# Substitutions in an antibody Fv modelled against a lipocalin-like protein

The target is a lipocalin-like domain-containing protein from Cytophagia.

Target sequence: MVKWQLIEMAGNMSDVPPQKGEDMSWQEYYTLQPDSTFTKVRKTDKKMVASGRYAFVKIEDEQYVEFTYDSPNEIIGSCYAEAKETLRLVNGKMFGTWQACDGPGLTYERVTVNCEE

Starting Fv, numbered sequentially along each chain: VH: EVQLQESGPSLVKPSQTLSLTCSVTGDSVKDILLSWIRKFPGNKLEYMGYIFIPGRTHYHPSLKSRISITRDTSKNQYYLQLNSVTTEDTATYYCASRPLSVWGAGTTVTVSS VL: DIVLTQSPATLSVTPGDSVSLSCRASQSVSNKLHWYQQKSHESPRLLIKYATTLESGIPSRFSGSGSGTDFTLSINSVETEDFGMYFCQQDYTSSLTFGGGTKLEIK

A model of the two together, with the target as the first chain:
């Protein structure tokens, strides 16, 4: 069981600094299970949960994780109306690719988790 | 800043393959979604398709049998190939990113015998 | 494909006039409707994104409104540099489409 915590939000505007911690517009994390399932939780003024399956993919010598959601939902951060996300894995961090189509730049960090919940 | 520049032939004969290059500076091709758009005589715009990380493509249905969009990460370039062209493919071709906020200058291609 | 219908096809105005350009979608595109300007011999320039958000560097005389199927680009007090073509574009689906354009010309 691996948890990825959202730690930074960046916009596409050059003179707007990235948001971090409690200054972010929302809080968010993924929980990845050994059986290749995941959950994603986004916290705003309410808690939103979505789930699906994940897979690791290597493309042009870079590592990615692809999340395929069970159904369309409002917390999917991807280009266009897709129920799929592709994030780049580098040095213990996971980077969203939604910013390629004018979404926010999202950075996640692996967190040590007590799997007892 | 991302900058885009199209290059390729200005004249192509019918039935040949049109091949265009989009050169990218200021960002890596790994980090952007790149689109091809063309403008016909008469000022009509057509979205042709895109390529996205991790190498996923989408093509306009009317072009799907003739179009190929690829990239070369070592050269920081994108490519458009359009097979079996006709005079109806005469247009100004643009590459654009983010997804259509940054545009190249465009290159005009005439298809004529 | 989602068809975007722009009207009028041509709009003749005098500098200083205020104008509105219409874009109507064949089905809802939510707020995924964007507006572009293209002058002669230039590339398209993004003006308004997500129906209402002014792109950085675009003069405040430009504004956008609408959602769903009916959208409007407004220009308060047209300036001489504003003449040219205006296009709406949707990216609600991955099959992006453009409207047919409105030509803004000097009267």
């Amino acid at each position: 069981m691996v948890k990825w915590q959202l730690i930074e939000m960046a916009g596409n505007m050059s003179d707007v600094p990235p948001q971090k911690g409690e200054d972010m517009s929302w809080q968010e994390y993924y929980t990845l299970q050994p059986d290749s399932t995941f959950t994603k939780v986004r916290k705003t003024d309410k808690k939103m949960v979505a789930s699906g399956r994940y897979a690791f993919v290597k493309i042009e010598d870079e590592q990615y994780v692809e999340f395929t959601y069970d159904s369309p939902n409002e917390i999917i951060g991807s280009c266009y109306a897709e129920a799929k996300e592709t994030l780049r894995l580098v040095n213990g961090k996971m980077f969203g690719t939604w910013q390629a189509c004018d979404g926010p730049g999202l950075t996640y960090e692996r967190v040590t988790v007590n799997c007892e919940e | 800043e991302v900058q885009l520049q199209e290059s390729g032939p200005s004249l192509v004969k019918p039935s040949q393959t049109l091949s265009l290059t989009c050169s990218v500076t200021g960002d890596s091709v790994k980090d952007i979604l790149l689109s091809w758009i063309r403008k016909f005589p008469g000022n009509k715009l057509e979205y042709m398709g895109y390529i996205f990380i991790p190498g996923r493509t989408h093509y306009h249905p009317s072009l799907k049998s003739r179009i190929s969009i690829t990239r070369d990460t070592s050269k920081n370039q994108y490519y458009l190939q359009l097979n079996s062209v006709t005079t109806e493919d005469t247009a100004t071709y643009y590459c654009a990113s983010r997804p259509l906020s940054v545009w190249g200058a465009g290159t005009t291609v005439t298809v004529s015998s | 494909d989602i068809v975007l219908t722009q009207s009028p096809a041509t709009l003749s105005v005098t500098p200083g006039d205020s104008v509105s350009l219409s874009c109507r979608a064949s089905q809802s595109v939510s707020n995924k409707l964007h507006w572009y300007q293209q002058k002669s011999h230039e590339s398209p320039r993004l003006l308004i994104k997500y129906a209402t958000t002014l792109e950085s560097g675009i003069p405040s005389r430009f504004s956008g409104s609408g959602s769903g199927t009916d959208f409007t680009l407004s220009i308060n007090s047209v300036e001489t540099e504003d003449f040219g073509m205006y296009f709406c574009q949707q990216d609600y689906t991955s099959s992006l489409t453009f409207g047919g354009g409105t030509k803004l010309e000097i009267k």

All structures and binding outcomes described here are computed, and none comes from an experiment.

## 1. Heavy-chain L33M/I53D with light-chain Y50W

In the starting design, heavy-chain Leu33 rests on target Tyr80, heavy-chain Ile53 meets target Thr97, and light-chain Tyr50 grazes target Cys101 and Asp102. The substitutions are predicted to weaken binding greatly, so the starting design remains the running best. The mutant cannot be placed reliably on the target. Burying a charge at heavy-chain position 53 is one possible cost.

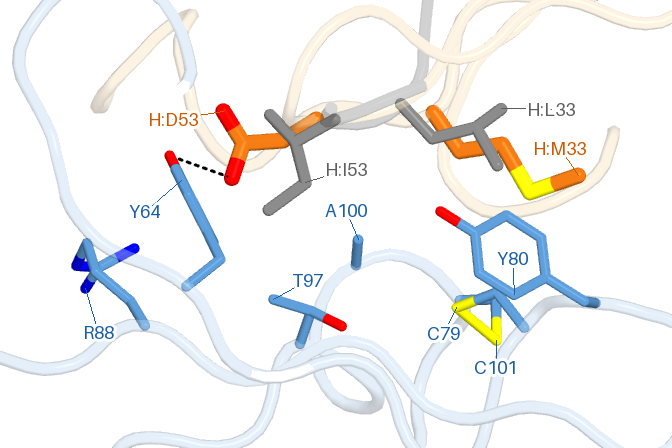
Heavy-chain L33M/I53D, with old side chains gray, new ones orange, and target Tyr64, Cys79, Tyr80, Arg88 and Thr97 blue. In every panel, a dashed line is a polar contact in that particular model; only those that persist from model to model count as bonds in the text.

## 2. Heavy-chain Y50I with light-chain T93I

Heavy-chain Tyr50 lies against target Tyr80, which light-chain Thr93 only brushes. This variant is expected to keep roughly the affinity of the running best and is not retained. Heavy-chain Ile50 scarcely reaches target Tyr80, but heavy-chain Phe52 leaves its former partners for that ring, and light-chain Ile93 meets target Glu82. The gains and losses may cancel.

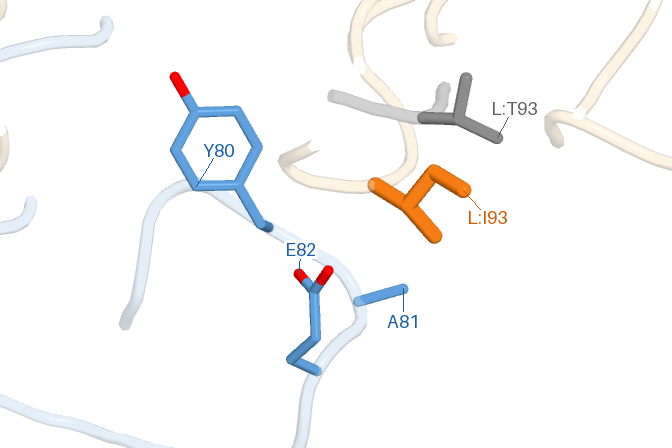
Light-chain T93I beside target Tyr80, Ala81 and Glu82.

## 3. Heavy-chain I53V/R98K

Heavy-chain Ile53, in CDR-H2, contacts target Thr97, while heavy-chain Arg98, in CDR-H3, skims target Asn12 and Ala100. I53V/R98K is a predicted gain for binding and becomes the running best. Heavy-chain Val53 nestles among target Tyr64, Thr86 and Thr97, heavy-chain Thr73 gains a hydrogen bond to target Glu60, and the new lysine stays peripheral. The smaller valine may seat its loop more closely, although neither substitution is tested alone.

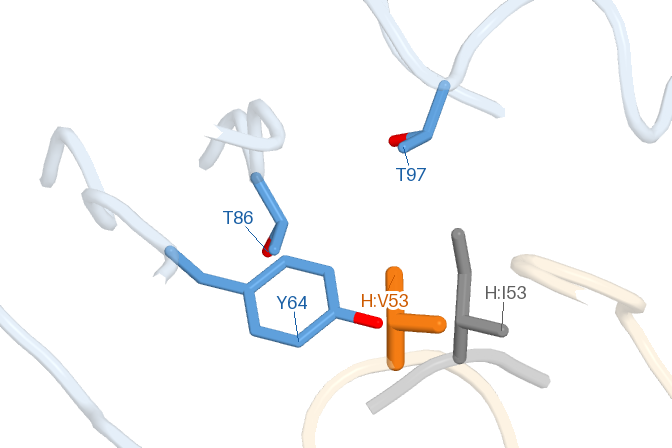
Heavy-chain I53V with target Tyr64, Thr86 and Thr97.

## 4. Heavy-chain D31N with light-chain L96V

Heavy-chain Asp31, in CDR-H1, forms a salt bridge with target Arg88, hydrogen-bonds to target Tyr64 and touches target Thr97. Light-chain Leu96 rests on target Tyr80. When introduced into this binder, the pair severely impairs predicted binding. Heavy-chain Asn31 loses the aspartate's contacts, and light-chain Val96 hardly reaches target Tyr80. Removing the charge opposite the target arginine is a plausible cause, though the lost packing could contribute.

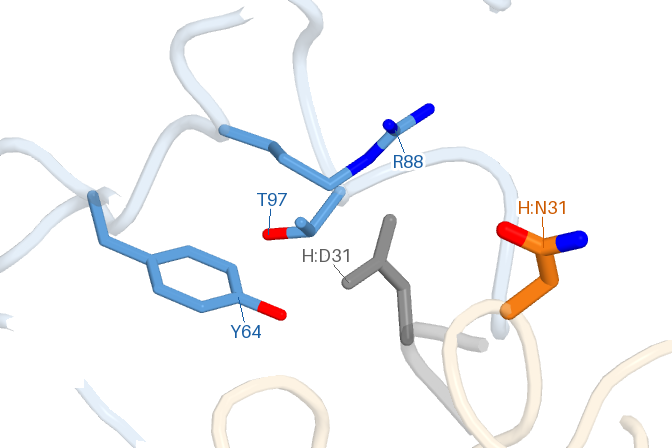
Heavy-chain D31N with target Tyr64, Arg88 and Thr97.

## 5. Light-chain S94E/L96V

Light-chain Ser94 and Leu96, both in CDR-L3, flank target Tyr80. Computed affinity is about flat, and the running best is unchanged. Light-chain Glu94 keeps the ring contact but approaches the like charge of target Glu82, while the valine again falls short. Tolerance of L96V here suggests that heavy-chain D31N drives the preceding loss.

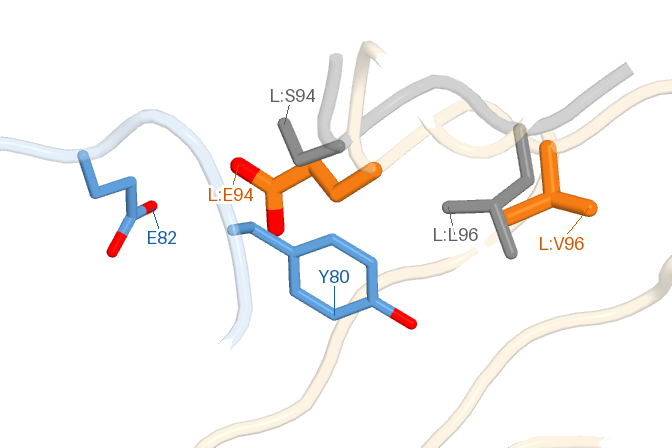
Light-chain S94E/L96V beside target Tyr80 and Glu82.

## 6. Heavy-chain F52T with light-chain S94R

Heavy-chain Phe52 covers target Thr97 and Ala100, and light-chain Ser94 adjoins target Tyr80. The substitutions sharply weaken modelled binding and are discarded. No dependable bound structure emerges, so contacts cannot explain the loss. A long arginine might be hard to accommodate beside the target ring.

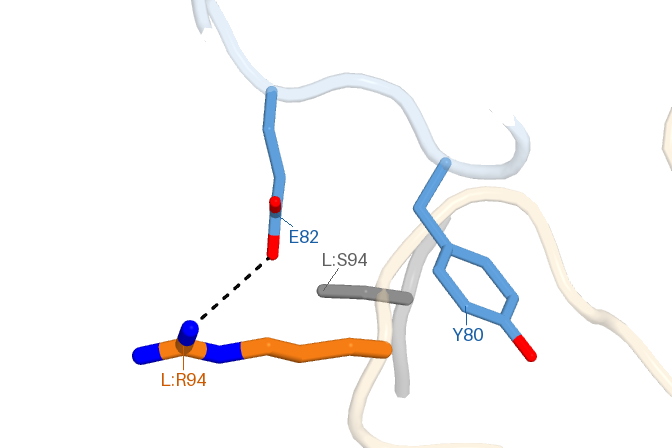
Light-chain S94R with target Tyr80 and Glu82.

## 7. Heavy-chain F52Y/V53M

Heavy-chain Phe52 and Val53 together cover target Tyr64, Thr86, Thr97 and Ala100. The F52Y/V53M variant is predicted to lose much of the running best's affinity. Heavy-chain Tyr52 adds hydrogen bonds to target Thr97, but heavy-chain Met53 retains only a glancing contact with target Tyr64. The longer methionine probably fits the valine's site poorly, outweighing the added bonds.

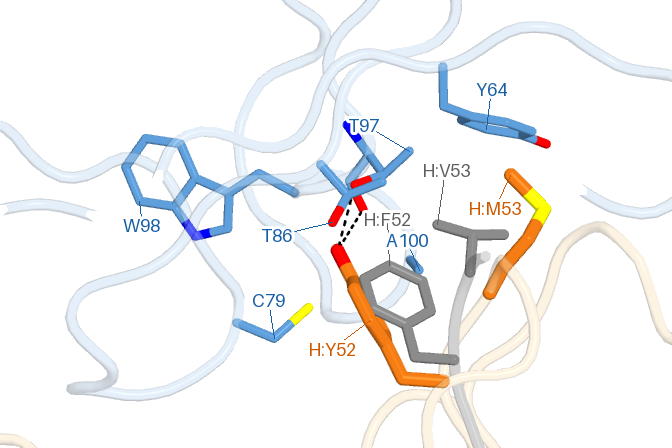
Heavy-chain F52Y/V53M among target Tyr64, Cys79, Thr86, Thr97 and Ala100.

## 8. Heavy-chain K98I with light-chain Y50K

Heavy-chain Lys98 lightly touches target Ala100, as light-chain Tyr50 does target Cys101 and Asp102. The pair is a large loss for predicted binding. Heavy-chain Ile98 reaches target Tyr80, light-chain Lys50 finds no stable partner, and the salt bridge from heavy-chain Asp31 to target Arg88 disappears. Residues with little direct contact may therefore help position the rest of the interface.

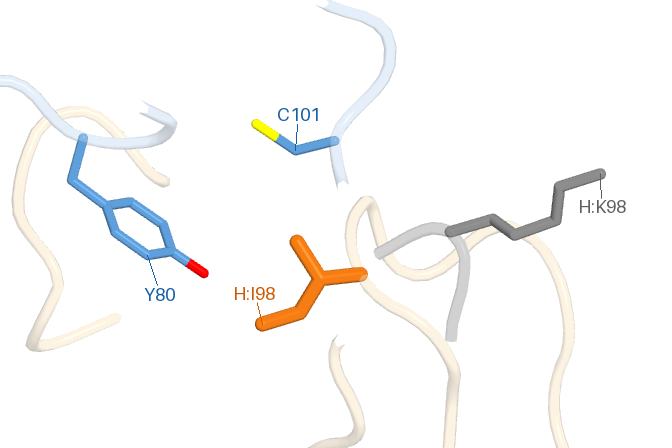
Heavy-chain K98I near target Tyr80 and Cys101, with the old binder superimposed on the new pose.

## 9. Heavy-chain K30R/P99N/S101R

Heavy-chain Lys30 forms a salt bridge with target Glu62, close to target Arg88. Heavy-chain Pro99 rests on target Cys101, and heavy-chain Ser101 has no lasting contact. Introduced together, the substitutions impair predicted binding and are not kept. Heavy-chain Arg30 loses the salt bridge yet stays near the positive target arginine, which may explain the decline. Heavy-chain Asn99 preserves the proline's contact, and heavy-chain Arg101 just reaches target Asp102.

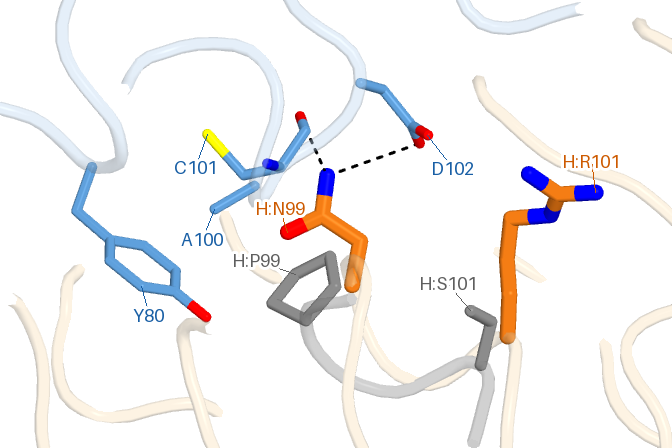
Heavy-chain P99N/S101R with target Tyr80, Ala100, Cys101 and Asp102.

## 10. Heavy-chain K30V/V53K

Heavy-chain Lys30 pairs with target Glu62, and heavy-chain Val53 sits against target Tyr64, Thr86 and Thr97. Computed affinity is down steeply from the running best. Heavy-chain Val30 disengages, while heavy-chain Lys53 trades the valine's packing for contact with target Ile59 and a hydrogen bond to target Tyr64. The salt bridges to target Glu62 and Arg88 both vanish, probably adding to the cost.

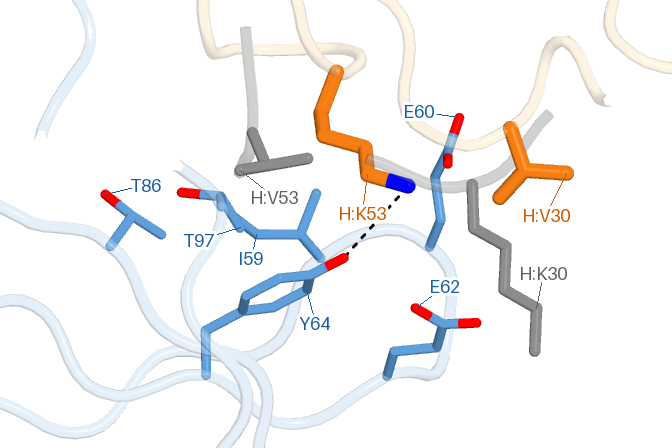
Heavy-chain K30V/V53K with target Ile59, Glu62, Tyr64, Thr86 and Thr97.

## 11. Heavy-chain Y50V/P99N/S101R

Heavy-chain Tyr50 contacts target Tyr80 and hydrogen-bonds to target Glu82. Heavy-chain Pro99 meets target Cys101, while heavy-chain Ser101 is unengaged. Y50V/P99N/S101R markedly weakens predicted binding. Heavy-chain Arg101 gains a salt bridge to target Asp102, but heavy-chain Val50 loses touch with the target, and heavy-chain Leu33 leaves target Tyr80. The new ion pair apparently cannot offset the thinner packing around that ring.

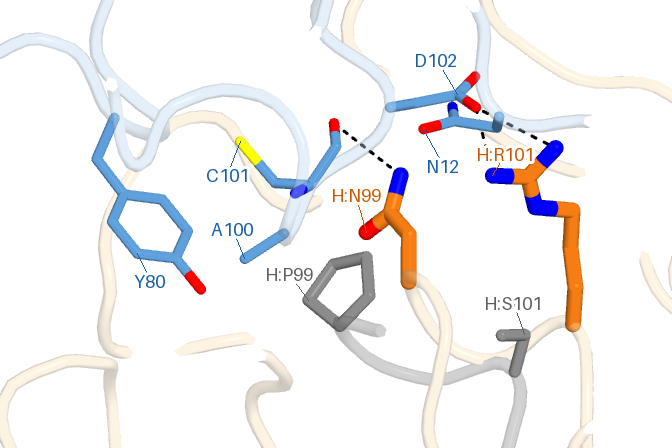
Heavy-chain P99N/S101R near target Asn12, Tyr80, Cys101 and Asp102.

## 12. Heavy-chain P99F with light-chain S94Y

Heavy-chain Pro99 abuts target Cys101, and light-chain Ser94 abuts target Tyr80. The variant is expected to lose a great deal of affinity and is set aside. Its placement on the target is too uncertain to assign contacts. Aromatic rings in place of two compact residues may overcrowd the interface.

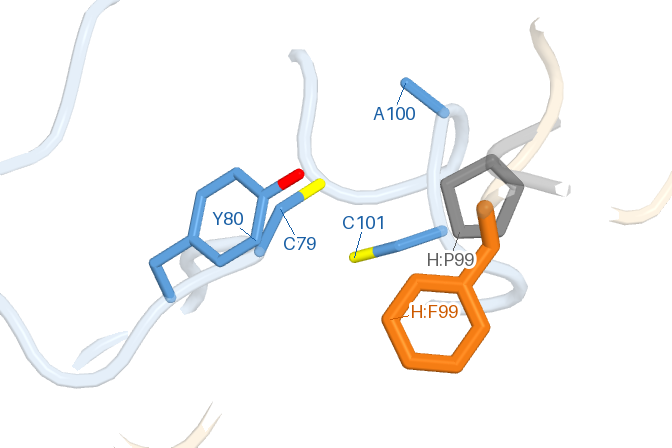
Heavy-chain P99F with target Cys79, Tyr80, Ala100 and Cys101.

## 13. Heavy-chain D31E/V53S with light-chain S94V

Heavy-chain Asp31 engages target Tyr64, Arg88 and Thr97, heavy-chain Val53 contacts target Tyr64, Thr86 and Thr97, and light-chain Ser94 touches target Tyr80. The combination is a major loss for modelled binding. Heavy-chain Glu31 reproduces the aspartate's interactions, whereas heavy-chain Ser53 offers only a hydrogen bond to target Tyr64, and light-chain Val94 contacts target Glu82 instead of the ring. Lost packing at the latter two positions seems the likelier cause.

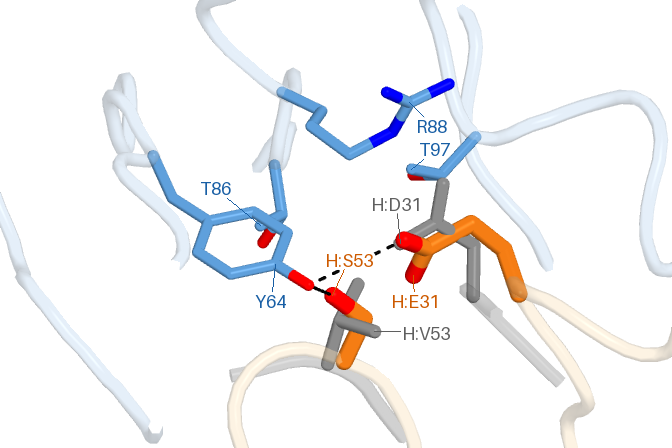
Heavy-chain D31E/V53S with target Tyr64, Thr86, Arg88 and Thr97.

## 14. Heavy-chain F52L/G55D with light-chain L96F

Heavy-chain Phe52 lies over target Thr97 and Ala100, heavy-chain Gly55 has no consistent partner, and light-chain Leu96 meets target Tyr80. In this binder, the substitutions strongly impair predicted binding. Heavy-chain Leu52 makes only faint contacts, heavy-chain Asp55 presses on target Ile59, and light-chain Phe96 keeps the ring contact. Placing a carboxylate against a hydrophobic side chain may be part of the penalty.

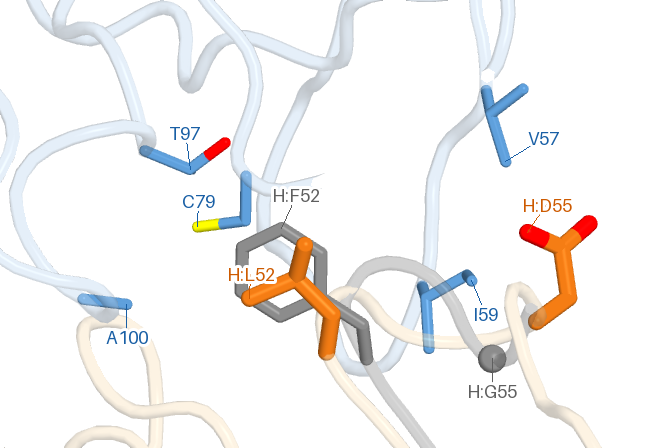
Heavy-chain F52L/G55D with target Val57, Ile59, Cys79, Thr97 and Ala100.

## 15. Heavy-chain K30D/L33Y

Heavy-chain Lys30 pairs with target Glu62, and heavy-chain Leu33 rests on target Cys79 and Tyr80. Computed affinity falls far below that of the running best. The binder shifts, with heavy-chain Asp30 out of contact, heavy-chain Tyr33 extending to target Ala100, and the salt bridge to target Arg88 broken. Repulsion from target Glu62 and the tyrosine's bulk could each displace it.

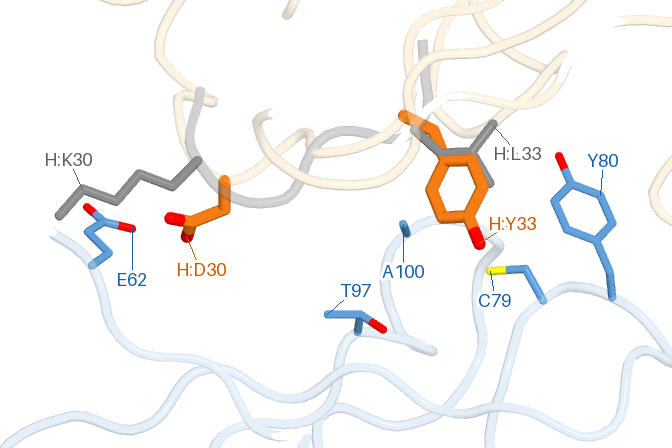
Heavy-chain K30D/L33Y with target Glu62, Cys79, Tyr80, Thr97 and Ala100.

## 16. Heavy-chain F52S/G55A/P99N

Heavy-chain Phe52 contacts target Thr97 and Ala100, heavy-chain Gly55 is unengaged, and heavy-chain Pro99 touches target Cys101. F52S/G55A/P99N strengthens predicted binding and becomes the running best. Heavy-chain Asn99 hydrogen-bonds to target Tyr80 and lies against target Cys101 and Asp102. Heavy-chain Ser52 makes no stable contact, and heavy-chain Ala55 grazes target Ile59 and Glu60.

New hydrogen bonds join the heavy-chain Lys30 backbone to target Arg88 and heavy-chain His58 to target Glu82, while heavy-chain Val53 keeps only target Thr97. Removing the phenyl ring may let the loops settle differently. Because P99N also occurs in mutants predicted to bind more weakly, the benefit appears to depend on the combination.

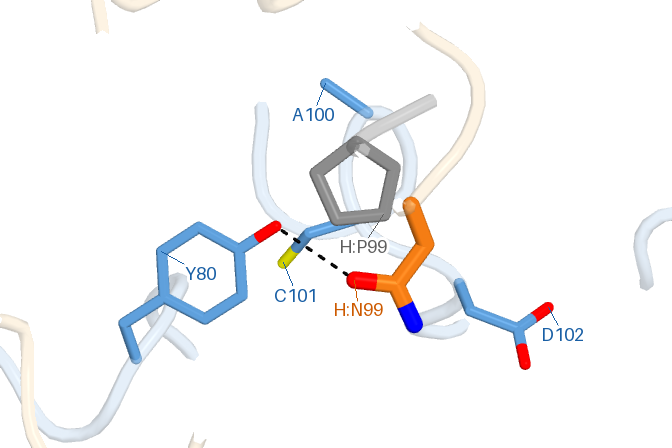
Heavy-chain P99N with target Tyr80, Ala100, Cys101 and Asp102.

## 17. Heavy-chain K30R/D31N/L34S

Heavy-chain Lys30 and Asp31 form salt bridges with target Glu62 and Arg88, respectively, while heavy-chain Leu34 has no persistent target contact. The variant is predicted to lose affinity and is not retained. Heavy-chain Arg30 keeps the lysine's interactions, but heavy-chain Asn31 reduces its salt bridge to a hydrogen bond, a likely cost. Heavy-chain Ser34 stays off the target, though it could disturb the loops indirectly, and heavy-chain His58 and Asn99 lose their hydrogen bonds.

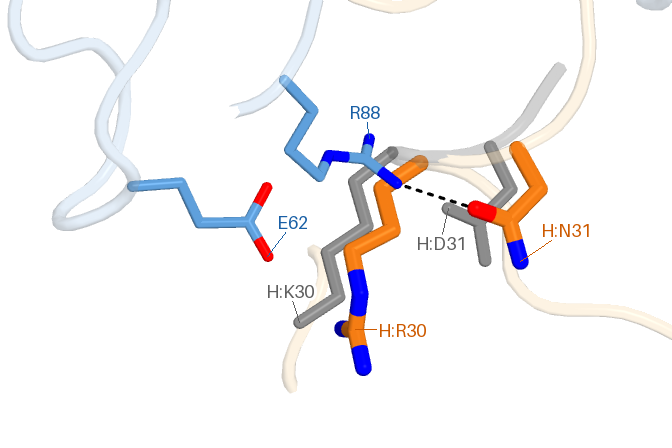
Heavy-chain K30R/D31N with target Glu62 and Arg88.

## The final design and what the predictions favor

The best design overall is mutant 16, which carries heavy-chain F52S/I53V/G55A/R98K/P99N and an unchanged light chain. Its predicted binding is far better than that of the start, and its interface is modelled with moderate confidence.

Final sequence: VH: EVQLQESGPSLVKPSQTLSLTCSVTGDSVKDILLSWIRKFPGNKLEYMGYISVPARTHYHPSLKSRISITRDTSKNQYYLQLNSVTTEDTATYYCASKNLSVWGAGTTVTVSS VL: DIVLTQSPATLSVTPGDSVSLSCRASQSVSNKLHWYQQKSHESPRLLIKYATTLESGIPSRFSGSGSGTDFTLSINSVETEDFGMYFCQQDYTSSLTFGGGTKLEIK

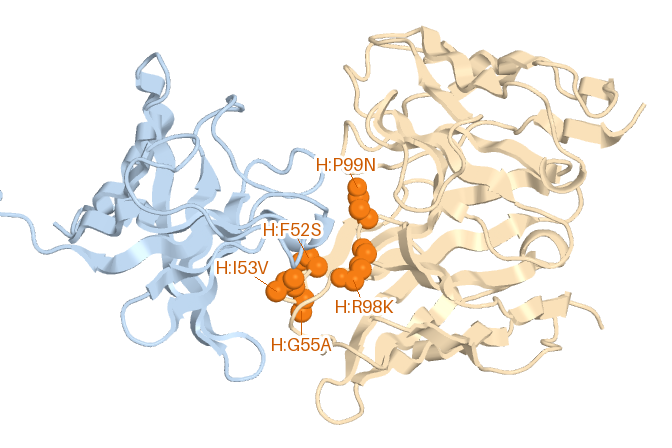
The final complex, with the target pale blue, the binder pale orange and side chains that differ from the start as orange spheres.

The predictions favor a binder that matches the target's charges. Heavy-chain Lys30 and Asp31 pair with target Glu62 and Arg88, while heavy-chain Arg56 and Arg71 pair with target Glu66 and Glu60. They also favor close packing around target Tyr80, supplied by heavy-chain Leu33 and Tyr50 and light-chain Asp91 and Leu96, with a backbone hydrogen bond from light-chain Ser94. Nearby, heavy-chain Tyr50 and His58 hydrogen-bond to target Glu82, and light-chain Tyr50 to target Asp102.

A compact hydrophobic residue is preferred at heavy-chain position 53, against target Thr97. Small residues at heavy-chain positions 52 and 55 do well together with a polar asparagine at position 99.

The predictions argue against replacing heavy-chain Lys30, neutralizing heavy-chain Asp31, putting charged, polar or long side chains at heavy-chain position 53, and adding much bulk around target Tyr80 and Cys101. An extra hydrogen bond or salt bridge does not by itself ensure better predicted binding. Since every mutant combines substitutions, these preferences for individual positions remain inferences.